Scientist: The target is a bacterial ImmA/IrrE family metallo-endopeptidase: MPELQTLDPVAETIITFLHKIGLTVRYTALDDTTFLPGLHLEPGGLVVDPEKLKYPGDLLHEAGHLAVMTPERRSSTGQKAGDDLGDEIGAQCWSYAAAMHLRLPPQVVFHLDGYKGAADALIGNYSSGTIGVPLLQWMGLTLDTQRAAAEGKAPYPVMQRWLRQE

The starting minibinder is: SKSELELEIERYVPLAREKQGDEAADRFEADARKILSDVEQMSPLLEAFKKLGVSLNEAAKHMIRVLASPR

Predicted starting complex, target first:
């Protein structure tokens, strides 16, 4: 029998959260052709190779892509999110909020290897700027400061909902 | 001269108004102008997207087009 693999504790924390919000996570051996090490999408969830998963924060980034999809798109997605640039900002904005919710350092998601030296600027934007918040608010996932105050709720990075419903 | 993002917003306001009415169009414009303001003020964000090989302007145009769509 193959040896039981020890899952990274950060990855375990993230995967527990993904299950709670209604995404599936399935474990299998993956080859080296995946776009992200040890990870790709499937309808409704993620496929993870614990031996090859290099960056636990990639789980949140890819979950962010699933989260901003309509339920129809999410249930029929392929292994890779589309090349839509607006979806990337939505996924990044979502993944920052998820990291804050889990009390993870934002560098877990915005790691230097994956972001080519852009990590600090992206963290700075999502910690104090909010370029993606109008998009997530339009999707019904969060509220900007003005609307949160009007509704007596907490604004981004607090999320009102984790998965787009329509 | 007006930026590409400003032109994009101006293009979609009347479409949102026609399809979804005055209140939705005003909401769209407010949200879209917040995106424009963020892009104009965030030099580090522009540099970050250049390093990723991503045009921030194209990404912002996409978000503006989505915001103009019915929910």

Colleague: Every structure and binding outcome here comes from computation rather than experiment.

Scientist: How does D38K, in the binder's second helix, fare?

Colleague: It ranks lower than the start, which remains our template, the best design so far. Neither has a reliable placement on the target, so contacts cannot explain this charge reversal's effect.

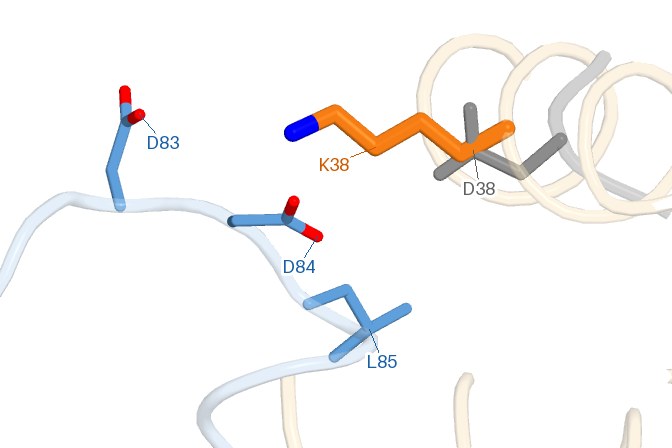
D38K, with the old binder overlaid on the new pose: old side chain gray, new orange, and target Asp83, Asp84 and Leu85 blue. In every panel, a dashed line is a polar contact in that particular model; the text counts only contacts that most of the models share.

Scientist: What about H62L, in the third helix?

Colleague: It is a poorer predicted binder. A polar ring becomes a hydrophobic branch, but the pose stays too uncertain to interpret.

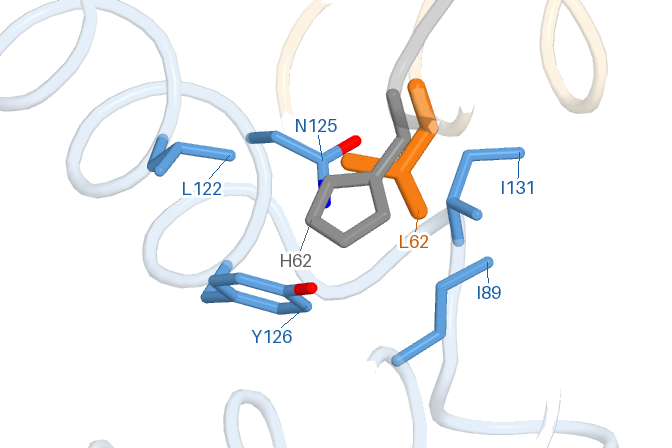
H62L near target Ile89, Leu122 and Ile131, with the old binder overlaid on the new pose.

Scientist: And D31Y, in the second helix?

Colleague: That ranks lower too. With either the acid or the aromatic ring, there are no dependable contacts to compare.

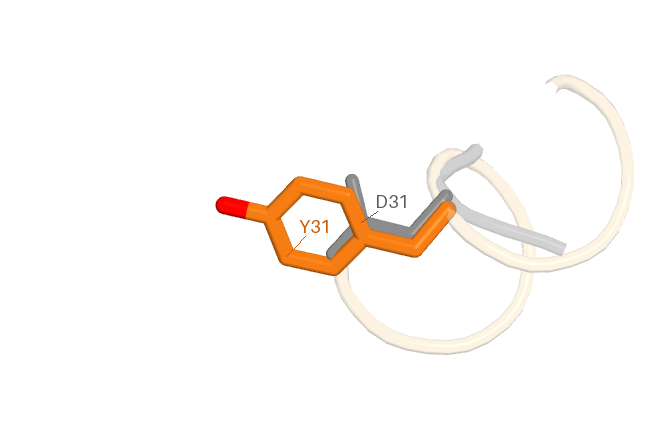
D31Y, with the old binder overlaid on the new pose and no target residue close enough to draw.

Scientist: What does L56F do in the third helix?

Colleague: The bulkier hydrophobe makes a poorer predicted binder, again without a settled pose to explain why. The start remains the template.

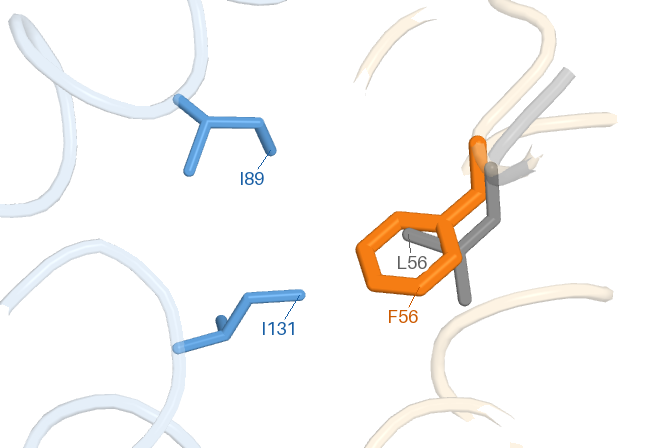
L56F beside target Ile89 and Ile131.

Scientist: How about K34H, in the second helix?

Colleague: It ranks higher and becomes the template. A defined pose appears, with His34 hydrogen-bonding to target Thr130 and resting against it and Pro134. A compact ring may suit this spot better than a long, charged lysine.

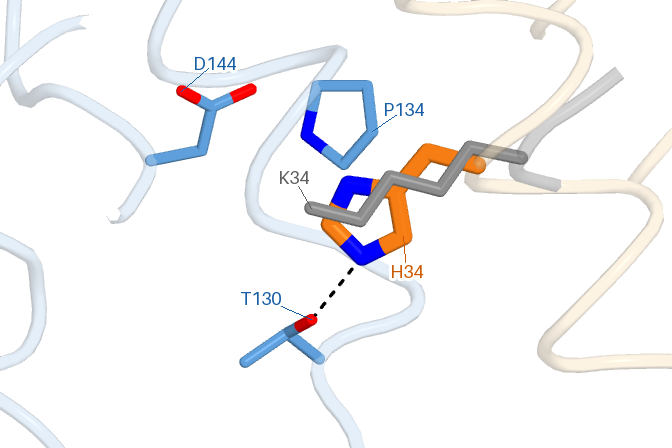
K34H with target Thr130, Pro134 and Asp144.

Scientist: And S69Q, in the binder's tail?

Colleague: This is a better predicted binder, and the mutation is kept. Ser69 only grazes target Trp138, whereas Gln69 forms a backbone hydrogen bond to it, and binder Arg71 gains contact with target Met139. The benefit may lie in how the tail sits.

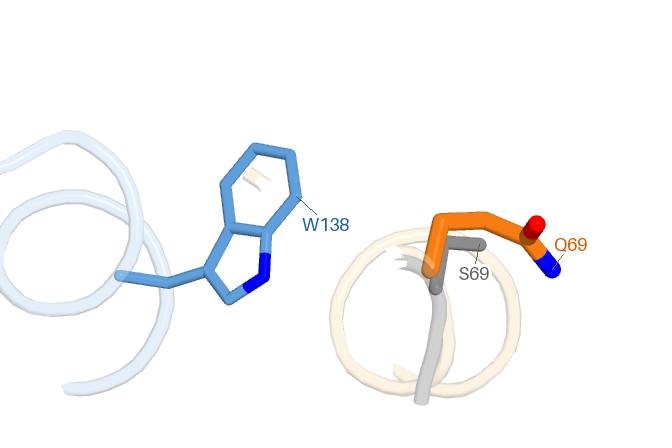
S69Q beside target Trp138.

Scientist: What happens with R71E, at the tail's end?

Colleague: It ranks far lower. Arg71 hydrogen-bonds to the backbone of target Trp138 and lies against that residue and Met139; with glutamate, the pose becomes uncertain. A carboxylate cannot replace arginine as a hydrogen-bond donor, which may explain the loss.

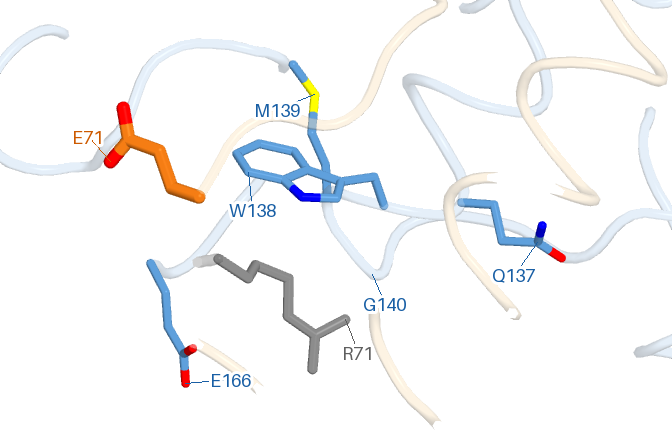
R71E overlaid on the earlier design's pose, near target Trp138, Met139 and Glu166.

Scientist: Suppose D38H is combined with the loop mutations F49L and P70M?

Colleague: That design is a much poorer predicted binder, with no reliable placement. In the template, Asp38 hydrogen-bonds to target Thr130 and the Ile131 backbone, Phe49 sits against target Ile89 and Leu122, and Pro70 brushes target Trp138. The blame cannot be assigned to any one mutation.

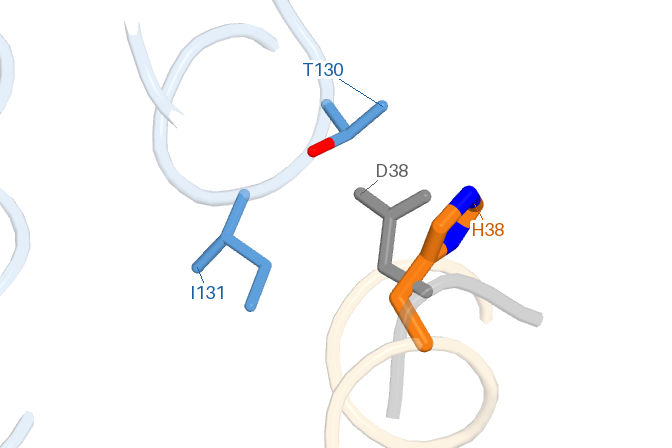
D38H beside target Thr130 and Ile131.

Scientist: What about H62M?

Colleague: It ranks far lower, so the template stands. His62 touches and hydrogen-bonds to target Asp84, while the methionine design has no clear pose. Losing that polar anchor plausibly matters in this template.

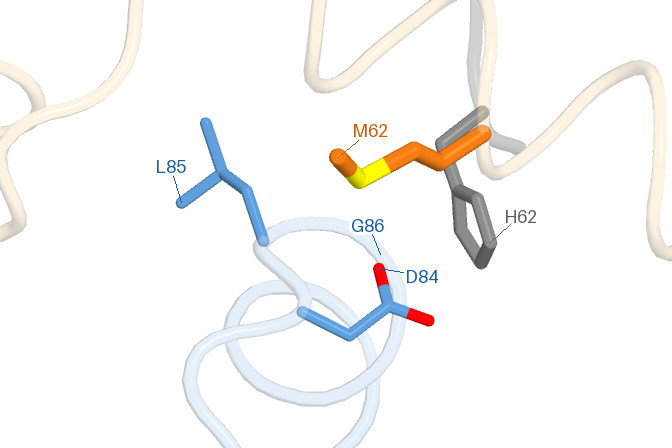
H62M near target Asp84, Leu85 and Gly86.

Scientist: And L45D and K51Y, in the loop between the second and third helices, together with H62M?

Colleague: This is a far better predicted binder, and all three mutations enter the template. The pose shifts. Where Lys51 only skims target Lys116, Gly117 and Ala118, Tyr51 hydrogen-bonds to target Gln92 and nestles against Tyr115, Lys116, Ala118 and Leu122. Met62 trades histidine's bond to target Asp84 for contact with Leu85, Gly86 and Leu135. Asp45 has no steady contact, giving up leucine's hold on target Asn125 and Ile131, which binder Phe49 now reaches.

Binder Ala48 also meets target Ala121, while Asp31 and His34 leave target Pro134 and Asp38 loses its bond to target Ile131. No mutation earns the credit alone, but methionine's effect at position 62 seems to depend on its companions.

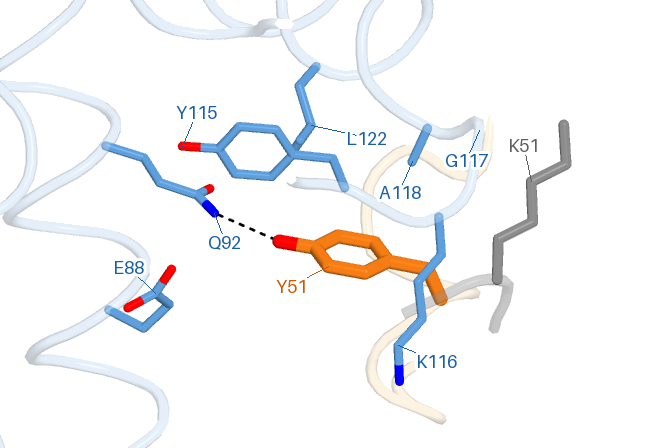
K51Y among target Gln92, Tyr115, Lys116, Ala118 and Leu122.

Scientist: How does R27Y, in the second helix, compare?

Colleague: It ranks about level, so Arg27 stays. Tyrosine keeps the contact with target Arg147 while removing a close pairing of positive charges, and binder Met42 meets target Thr130. These contacts do not explain the lack of gain.

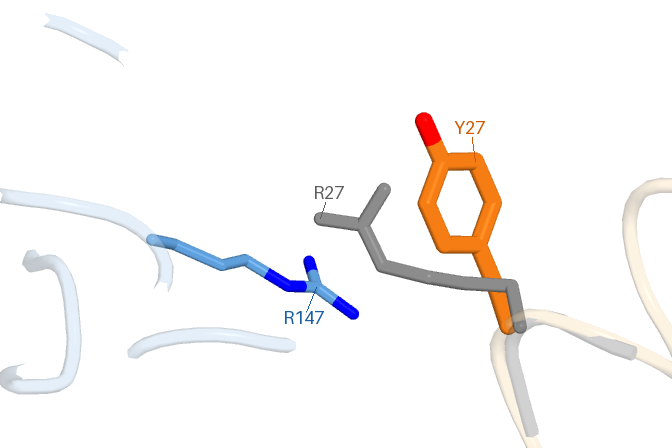
R27Y beside target Arg147.

Scientist: What about V66Y, in the third helix?

Colleague: It is a poorer predicted binder. Tyrosine retains valine's contacts with target Leu135 and Trp138 and adds Gly86. Despite gains along the binder's second helix, Leu56 leaves target Ile131, Met62 leaves target Gly86, and Gln69 loses its bond to target Trp138. The large ring probably displaces its neighbours.

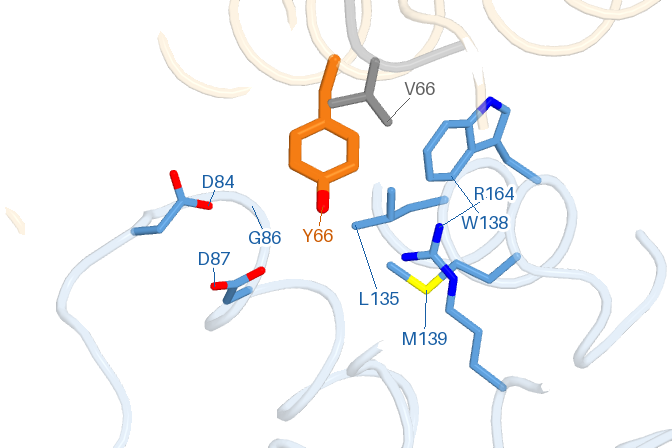
V66Y near target Gly86, Leu135 and Trp138.

Scientist: And R27F?

Colleague: The ranking is essentially unchanged, as is the template. Phenylalanine removes the like-charge pairing but scarcely reaches target Arg147, and binder Met42 replaces Asp38 against target Thr130. Position 27 appears tolerant.

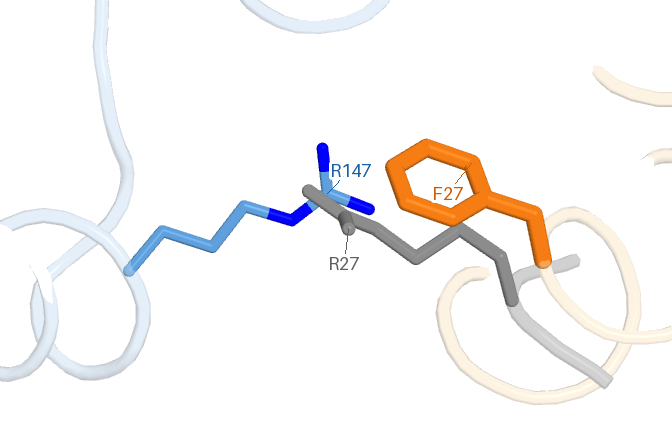
R27F beside target Arg147.

Scientist: What does Y51E do?

Colleague: It ranks far lower. Glutamate loses tyrosine's hydrogen bond to target Gln92 and only brushes Tyr115, Lys116 and Ala118. Some contacts form elsewhere, but binder Phe49 also leaves target Leu122 and Asn125. This patch seems to favor a broad ring with a polar tip over a charged side chain.

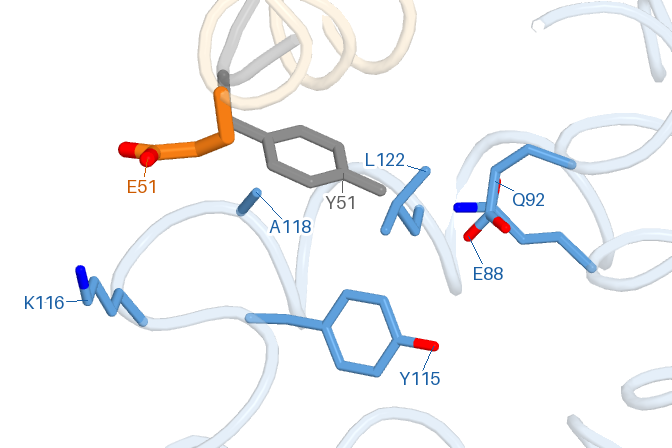
Y51E near target Glu88, Gln92, Tyr115 and Leu122.

Scientist: How about V66N?

Colleague: That is a much poorer predicted binder. Valine's snug contact with target Leu135 and Trp138 becomes glancing, and binder Leu56, Met62 and Gln69 lose the same contacts as with tyrosine. Together, the two designs suggest that position 66 needs something both compact and nonpolar.

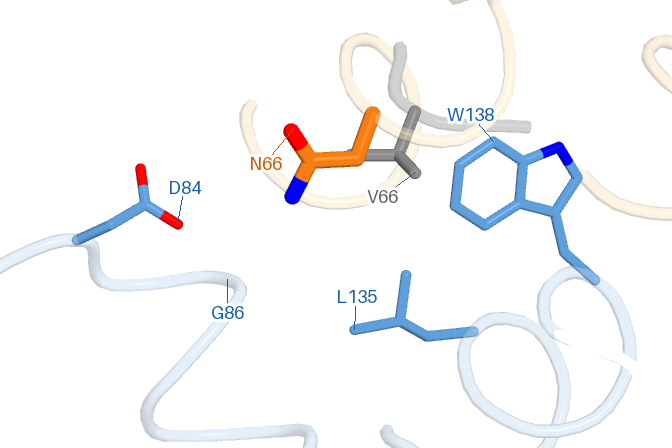
V66N with target Asp84, Gly86, Leu135 and Trp138.

Scientist: And R71Y?

Colleague: It ranks far lower. Tyrosine still leans on target Trp138 but lacks arginine's hydrogen bond to its backbone. As with glutamate, the likely shortfall is a long donor able to reach that backbone.

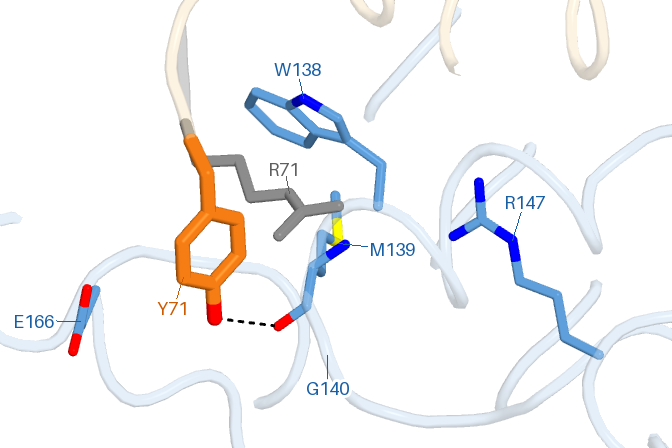
R71Y near target Trp138, Met139 and Gly140.

Scientist: What happens with A48L, in the binder's central loop?

Colleague: It is a poorer predicted binder, so alanine stays. Leucine adds target Asn125 to alanine's contacts with Ala121 and Leu122. Binder Leu52 and Met63 gain contacts too, but Phe49 loses target Leu122 and Asn125, and Tyr51 loses target Ala118. The extra bulk may crowd out those aromatic neighbours.

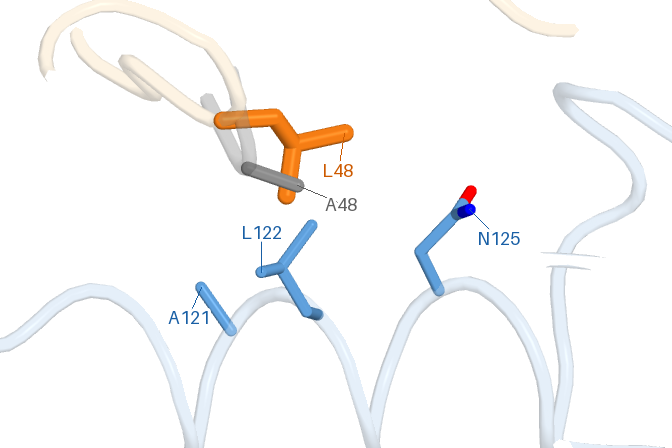
A48L beside target Ala121, Leu122 and Asn125.

Scientist: And L46F, in the same loop?

Colleague: It ranks higher and becomes the template. Leu46 hardly reaches target Ala121, whereas Phe46 settles against target Asn125 and Ile131. Binder Met42 also takes over from Asp38 against target Thr130. The ring probably covers surface that leucine leaves open.

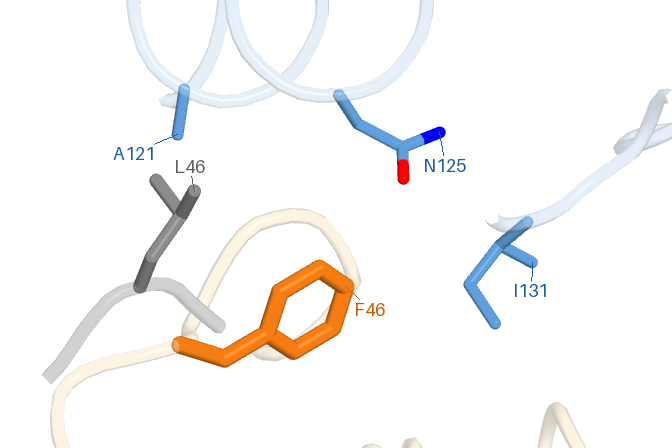
L46F with target Ala121, Asn125 and Ile131.

Scientist: What does D31Y do on this template?

Colleague: It gives a far poorer predicted binder and is not kept. Asp31 forms a salt bridge with target Arg147, and with tyrosine the pose becomes unreliable. Losing the charge pair is a plausible cause here, though it cannot be confirmed for the earlier D31Y design.

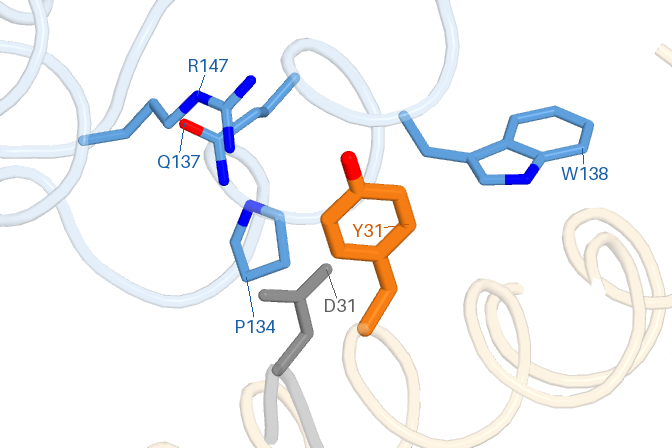
D31Y near target Pro134, Gln137, Trp138 and Arg147.

Scientist: Which design is best overall?

Colleague: The one carrying K34H, L45D, L46F, K51Y, H62M and S69Q, which ranks far higher than the start and has a confidently predicted interface: SKSELELEIERYVPLAREKQGDEAADRFEADARHILSDVEQMSPDFEAFKYLGVSLNEAAKMMIRVLAQPR

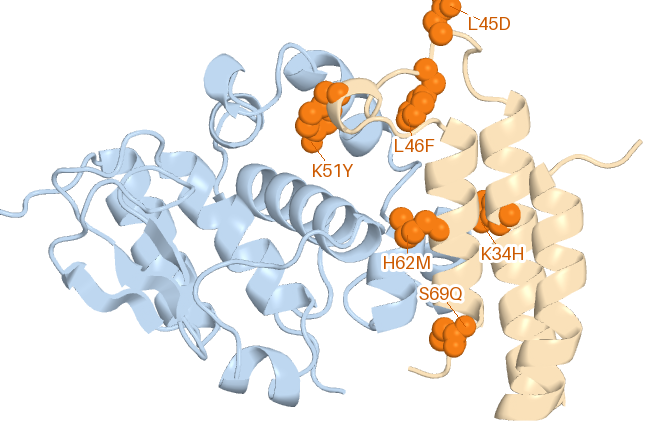
The final complex, with the target pale blue, the binder pale orange and side chains that differ from the start as orange spheres.

Scientist: So what does this target want from a binder?

Colleague: The predictions favor aromatic rings in the binder's central loop: Phe46 against target Asn125 and Ile131, Phe49 across target Ile89, Leu122, Tyr126 and Ile131, and Tyr51 beside target Tyr115 with a hydrogen bond to Gln92. A small Ala48 seems to leave them room. Along the third helix, they favor nonpolar Met62, Met63, Val66 and Leu67, covering the target surface formed by Leu85, Ile89, Pro134, Leu135 and Trp138.

Polar anchors complete the modelled interface. Binder Asp31 pairs with target Arg147, His34 now hydrogen-bonds to target Asp144, Gln69 makes its backbone bond to target Trp138, and Arg71 reaches the backbone of target Trp138 and Met139. Binder position 27 tolerates aromatic replacements, and methionine at 62 is favored only alongside the loop mutations. The predictions argue against extra bulk at 48, a large or polar side chain at 66, an acid at 51, and giving up Asp31 or Arg71.